User: The target is a PadR family transcriptional regulator from Chloroflexota.

Target sequence: MSLEHAILGFLNYEPMTGYELKKMIDVSINHFWPAVQSQIYKTLFRMEADGWLSVETISQETRPPRKVYTITLKGQNEFLGWLETPQPHSETRIAWLIQLFFAGQMTDEKILTNLRTLLAGYQQRLQAFTEIPDDNREKMKEDDPRDQFFWMLTADFGVAQTIGQVQWLTKVIHAIENHNYTLPTLGKFSK

Starting nanobody, numbered sequentially along the chain: QVQLVESVGGLVQPGDSLRLSCAASGPTRRFYGMAWFRQVPGKEREFVSHIWRNGITHYADSVEGRFTISRDSAKRTVYLQMNTLAPEDTAAYYCAATTRATGVADFEDRYDSWGQGTLVTVSS

In silico complex, binder last:
Amino acid sequence: MSLEHAILGFLNYEPMTGYELKKMIDVSINHFWPAVQSQIYKTLFRMEADGWLSVETISQETRPPRKVYTITLKGQNEFLGWLETPQPHSETRIAWLIQLFFAGQMTDEKILTNLRTLLAGYQQRLQAFTEIPDDNREKMKEDDPRDQFFWMLTADFGVAQTIGQVQWLTKVIHAIENHNYTLPTLGKFSK
Amino acid sequence: QVQLVESVGGLVQPGDSLRLSCAASGPTRRFYGMAWFRQVPGKEREFVSHIWRNGITHYADSVEGRFTISRDSAKRTVYLQMNTLAPEDTAAYYCAATTRATGVADFEDRYDSWGQGTLVTVSS
């Protein structure tokens, strides 16, 4: 459901190809709403059938024709109505927390192997957030400042969440390494 | 804000051609689309033509086949080539642009920048 609304949101600025939509998703919302190319094209097909998009095939002299998608009035009304509708809390399903919940049934060596792999992944994600090229920052100055604020808020949320995960995991790993199984008050590993 | 300035219009005869231009000045801002609207005194402003940043165009039924919108991407300038002009085309012509998400091209409330207008008169 939300992939359709992300696509409508991008197309509300201007018409785009499926390739251009994939590029936009990869550099913007992928960290909280990942989508692969096949999902995007399947979704575009359904959205056109629902009348939310129109498609124009543009012929090219030396290349295959390109499909360009344009938001319709119906699609815009759907998107703007969705933006105004409060969304419920996201359902959270975190498999490694199930593993951690029952980790008393595992050896510390196996627990630590899993947690260290997870920590390395979050550290890499945090590094990726901080490596935005300077050229992209200069081009963003041509965009509406209010739009830029909201776009960057979702990236800032990703940074804040990832920092918290790195810090929490580091403290948990340290406790397990030292065989410290005394559980203090809740929130102890968040500080 | 960005300012849009239309070229001088004119007085022409039926069947004549006229080319309007509209150039943006002021802060550099990304334009997702540019458009022409027109207004006959005492009537609602009506859509004429629109061009997206990627070059895709749209026309009102009343002008399709006779009018051509084009742009110079380097100059943030839009043109309206008006051929086979008729007395019904007499109006004030307005250039418009959008710098924000507005989606649908042919409603005037979707544009956040407007020119002052230029008069085109086709004698009857």

Model: All structures here are computed, so every effect on binding is a prediction rather than a measurement.

User: Does changing the binder's threonine 102 to glutamine compromise binding?

Model: No, predicted binding matches the starting design, which remains the current lead. This CDR3 position hydrogen-bonds to the target's Asn12 and Gln76 through its backbone, which glutamine does equally well. Elsewhere, binder Phe107 and Arg110 lose contact with target Leu73 and Gln76, respectively, at no evident net cost.

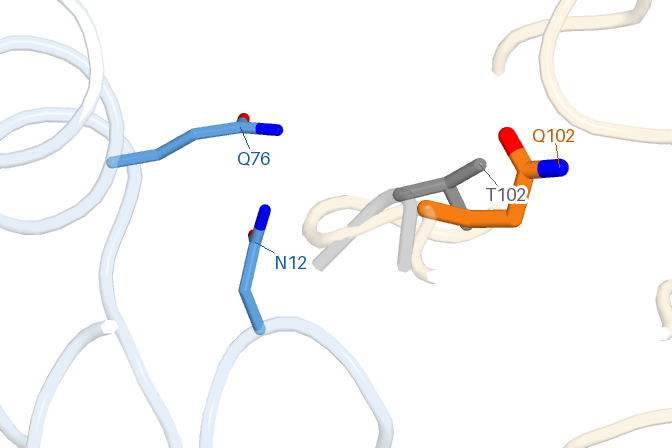
Threonine 102 to glutamine near target Asn12 and Gln76, with the old side chain gray, the new one orange and target residues blue. The close-ups each come from a single predicted structure, whose polar contacts are dashed; the text counts only contacts that most of the models share.

User: What would you expect from arginine 53 to tyrosine together with asparagine 54 to aspartate?

Model: Expect much weaker binding. In CDR2, Arg53 forms a salt bridge with target Glu14, while Asn54 grazes target Pro15 and Val68. The variant has no reliable pose. Removing a positive charge and adding a negative one near Glu14 is a plausible cause, though neither change is tested alone.

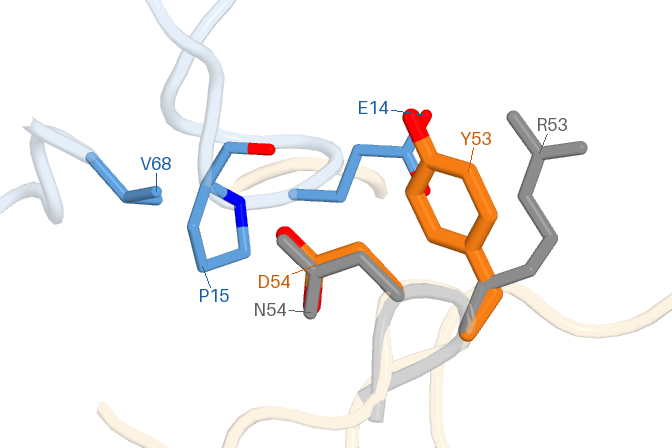
Arginine 53 to tyrosine and asparagine 54 to aspartate, overlaid on the earlier pose near target Glu14, Pro15 and Val68.

User: Does arginine 110 to valine raise, lower or preserve binding?

Model: It lowers predicted binding sharply. Arg110 in CDR3 hydrogen-bonds to target Gln76, which valine's short, nonpolar side chain cannot do, and the binder's placement becomes uncertain. That bond also disappears harmlessly in the first trial, so arginine probably contributes something more, perhaps charge or support for the loop.

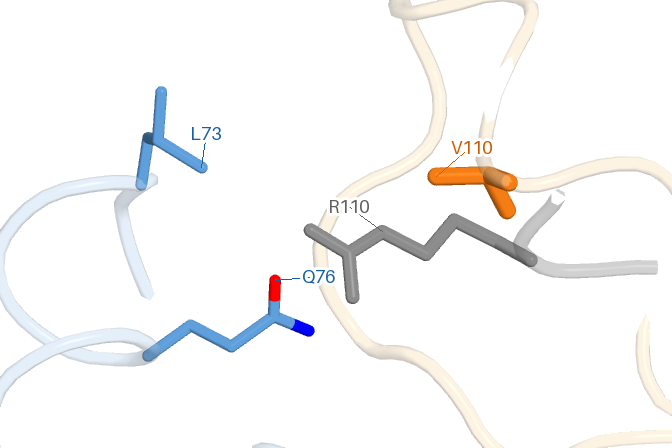
Arginine 110 to valine near target Leu73 and Gln76.

User: Does arginine 100 to glutamine compromise binding?

Model: Yes, the prediction is weaker. Arg100 in CDR3 rests against target Asp144, and with glutamine no dependable pose emerges. A neutral side chain probably gives up attraction to this acidic loop.

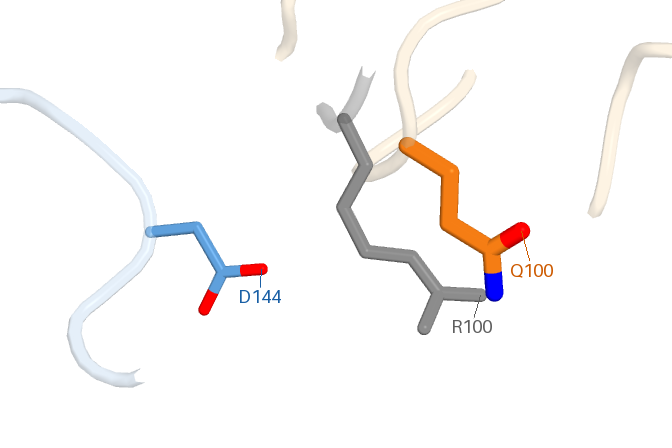
Arginine 100 to glutamine near target Asp144.

User: What should I expect from glycine 103 to leucine?

Model: Expect far weaker binding. The backbone of Gly103 in CDR3 hydrogen-bonds to target Asn12, and the leucine variant cannot be placed with confidence. Such a close approach may leave no room for a bulky side chain, or may need a bend that glycine adopts more easily.

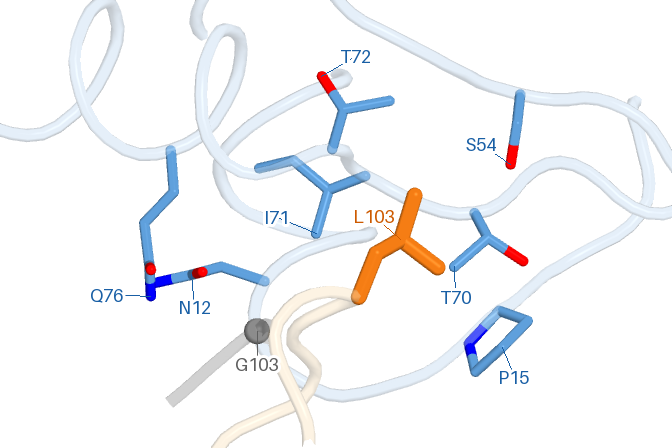
Glycine 103 to leucine, overlaid on the earlier pose near target residues including Asn12, Thr72 and Gln76.

User: How does binding respond to alanine 101 to glycine plus threonine 102 to glycine?

Model: Predicted binding rises, and this becomes the current lead. Ala101 sits against target Asn12 and Tyr13, whereas Gly101 only brushes them. Gly102 keeps the backbone bonds to Asn12 and Gln76. Binder Arg29 adds packing against target Asp144, and Gly103 loses one bond to Asn12. A more flexible loop may settle more comfortably, but neither glycine can be credited separately.

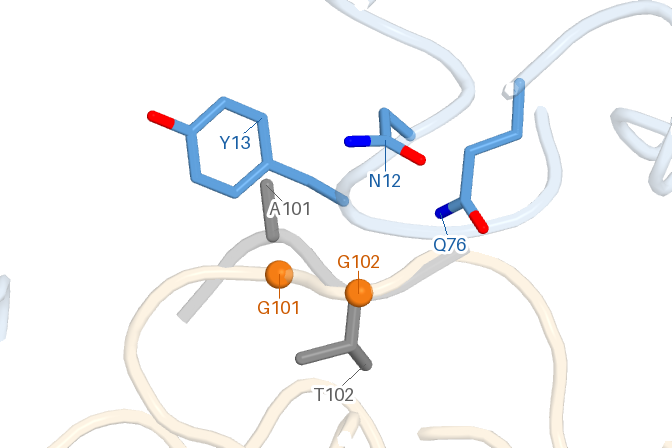
Alanine 101 and threonine 102 to glycine near target Asn12, Tyr13 and Gln76.

User: Does threonine 98 to alanine compromise binding relative to the current lead?

Model: Yes, modeled binding weakens. Neither residue makes lasting contact with the target from this spot at the base of CDR3, but the pose shifts. Binder Tyr32, Trp52 and Arg53 gain contacts with target Asp147, Thr70 and Glu14, respectively. Meanwhile, binder Thr28 leaves target Glu142 and Arg29 loses its salt bridge to Asp144. The weaker hold on the acidic loop may outweigh the gains.

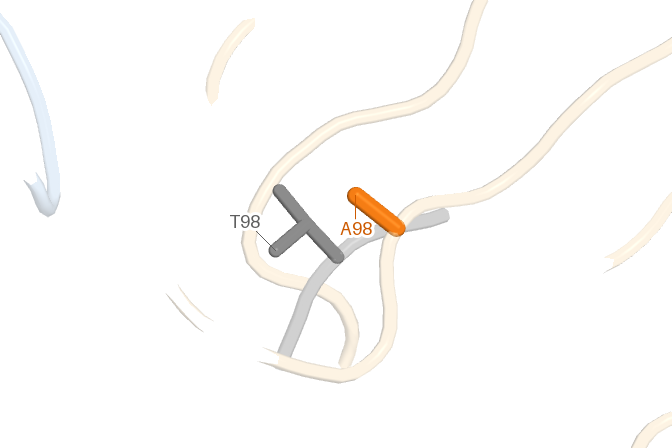
Threonine 98 to alanine, with no target residue close enough to draw.

User: What would you expect from glycine 33 to valine?

Model: Expect stronger binding, making this the current lead. Position 33 in CDR1 has no stable target contact either way, so valine probably acts by shaping the neighboring loops. Binder Gly102 gains a backbone bond with target Tyr13, and Val104 gains packing on Thr72 and a backbone bond to Gln76. Binder Arg29 and Arg100 stop packing against target Asp144, and Arg110 releases Gln76.

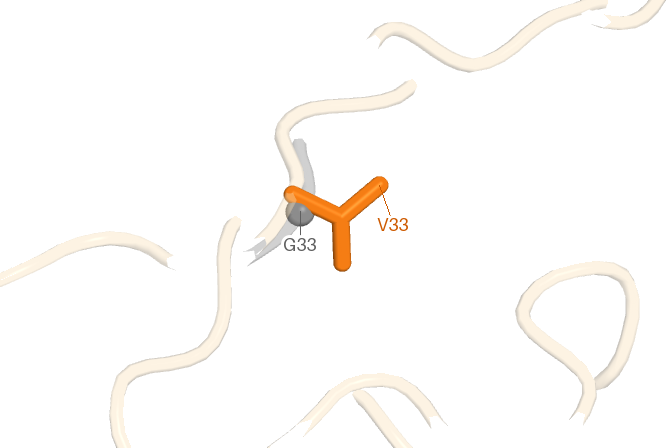
Glycine 33 to valine, with no target residue within drawing range.

User: Does histidine 58 to asparagine raise, lower or preserve binding?

Model: It preserves predicted binding, and the current lead stays. Neither side chain consistently reaches the target from this CDR2 position, which fits the neutral result.

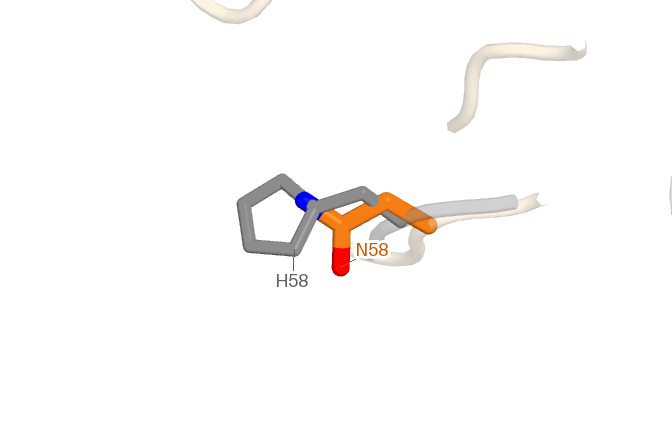
Histidine 58 to asparagine, with no target residue near enough to show.

User: Does aspartate 109 to serine compromise binding?

Model: No, the prediction matches the current lead, so Asp109 is kept. Neither residue engages the target from this part of CDR3, and the negative charge appears dispensable.

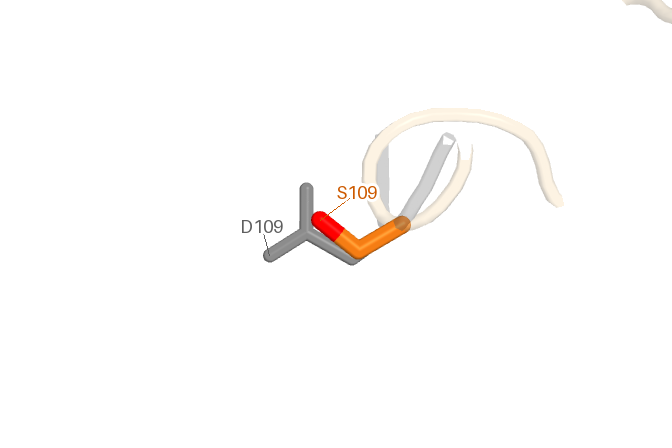
Aspartate 109 to serine, with no target residue close enough to draw.

User: What would you expect from arginine 30 to lysine with glycine 102 to leucine?

Model: Expect much weaker binding. In CDR1, Lys30 retains arginine's contacts with target Glu142 and its salt bridge to Asp143, but loses the hydrogen bond to the backbone of Lys139. Leu102 trades a backbone bond with target Tyr13 for bonds to Asn12 and Gln76. Binder Val104 loses its bond to Gln76, while Asn54, Gly103 and Arg110 gain hydrogen bonds. Lysine's fewer hydrogen-bond donors or leucine's bulk could be responsible, but the contacts do not explain so large a drop.

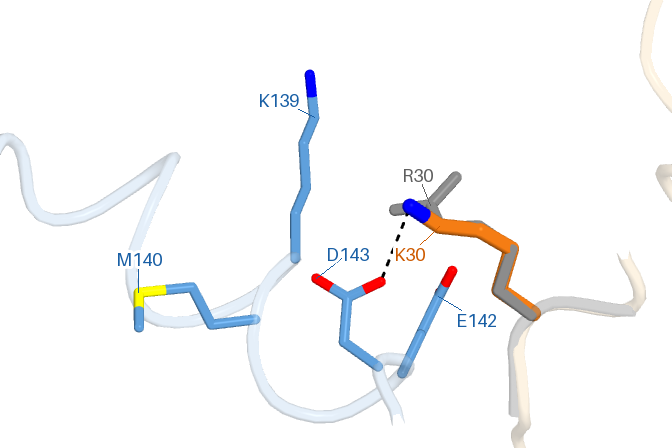
Arginine 30 to lysine near target Lys139, Met140, Glu142 and Asp143.

User: What does glycine 102 to alanine do to binding?

Model: It preserves predicted binding, so the current lead keeps glycine. The backbone bond moves from target Tyr13 to Asn12, and binder Arg110 regains Gln76. There seems to be room for a methyl group here.

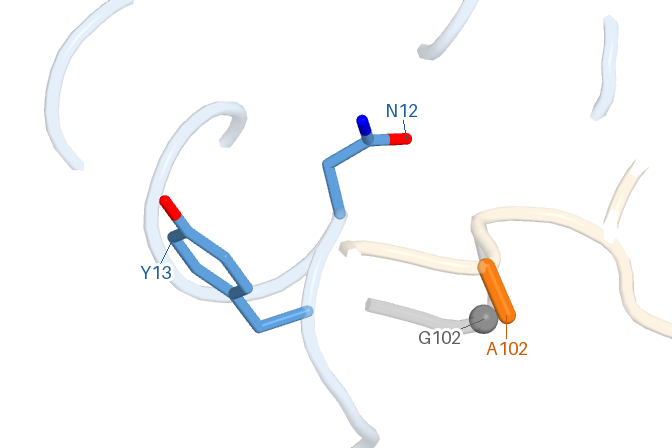
Glycine 102 to alanine near target Asn12 and Tyr13.

User: Does threonine 98 to alanine compromise binding when made in the current lead?

Model: No, it is a predicted improvement and is carried forward. Ala98 still stays off the target, but binder Arg100 forms a salt bridge with target Asp144. The backbone of Gly103 bonds to target Gln76, and Arg110 bonds to the backbone of Tyr13. In exchange, the binder loses Gly102's bond with Tyr13, Gly103's with Asn12 and Val104's packing on Thr72. Only Val33 distinguishes this from the earlier attempt, suggesting that positions 33 and 98 jointly set how CDR3 sits.

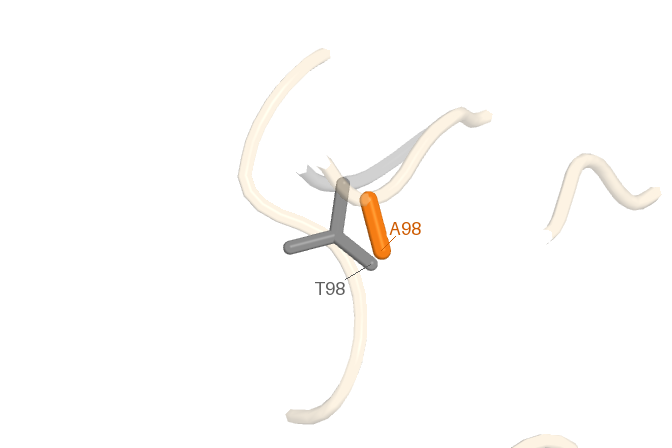
Threonine 98 to alanine, with no target residue within drawing range.

User: What should I expect from arginine 100 to histidine plus glycine 101 to glutamate?

Model: Expect far weaker binding, with no trustworthy pose. Arg100 pairs with target Asp144, and the shorter, mostly neutral histidine is a poor substitute. Gly101 skims target Asn12 and Tyr13, where glutamate would add bulk and negative charge near Glu14 and Asp147. Either change could be responsible.

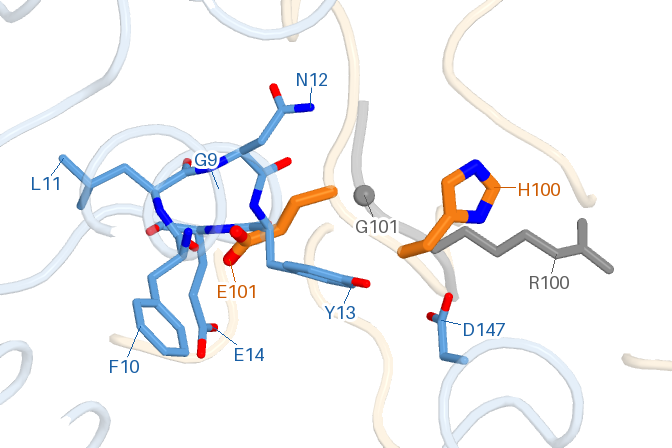
Arginine 100 to histidine and glycine 101 to glutamate, overlaid on the earlier pose near target residues including Asn12, Tyr13, Glu14 and Asp147.

User: Does arginine 29 to glycine raise, lower or preserve binding?

Model: It lowers predicted binding. Arg29 in CDR1 lightly touches target Lys141, Glu142, Asp143 and Pro145. Glycine grazes only Glu142, and binder Thr28 stops packing against that residue. Arginine may supply useful charge or steady the loop.

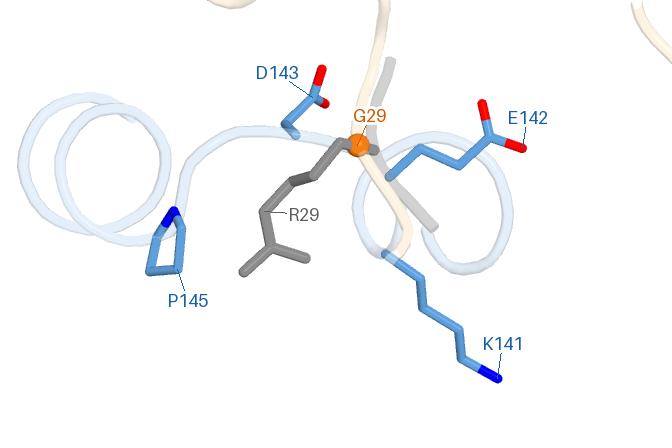
Arginine 29 to glycine near target Lys141, Glu142, Asp143 and Pro145.

User: Which design is best overall, and what does this target want?

Model: The best combines glycine 33 to valine, threonine 98 to alanine, alanine 101 to glycine and threonine 102 to glycine. It is predicted to bind far better than the start, with a confidently modeled interface.

Final sequence: QVQLVESVGGLVQPGDSLRLSCAASGPTRRFYVMAWFRQVPGKEREFVSHIWRNGITHYADSVEGRFTISRDSAKRTVYLQMNTLAPEDTAAYYCAAATRGGGVADFEDRYDSWGQGTLVTVSS

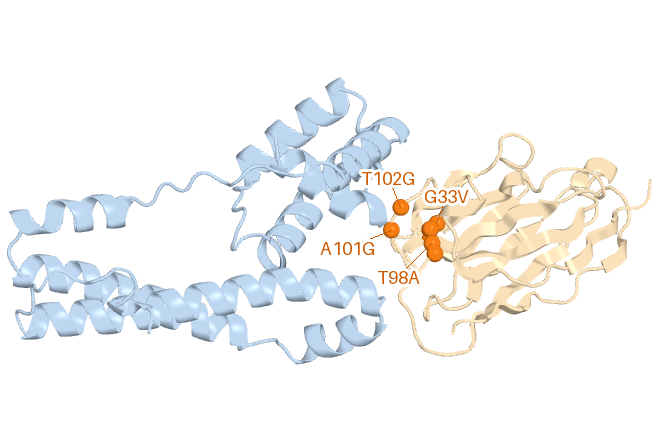
The final complex, with the target pale blue, the binder pale orange and side chains that differ from the start as orange spheres.

The predictions favor positive side chains facing the target's acidic residues. Binder Arg30 pairs with Asp143, Arg100 with Asp144 and Arg53 with Glu14. Arg29 is worth keeping nearby, as is Arg110, which bonds to the backbone of target Tyr13.

Packing comes from binder Thr28 on target Glu142, aromatic Tyr32 and Trp52 along Tyr13 to Pro15, and hydrophobic Ile56 on Ile58 and Val68, though no trial changes these.

At binder positions 101 to 103, the predictions favor small residues, with the backbone reaching target Asn12 and Gln76. Position 102 is more tolerant, accepting alanine and, in the starting design, glutamine. Behind the interface, Ala98 helps only alongside Val33. The changes to avoid are removing the interface arginines, putting bulk at position 103 and, less certainly, adding negative charge near target Glu14.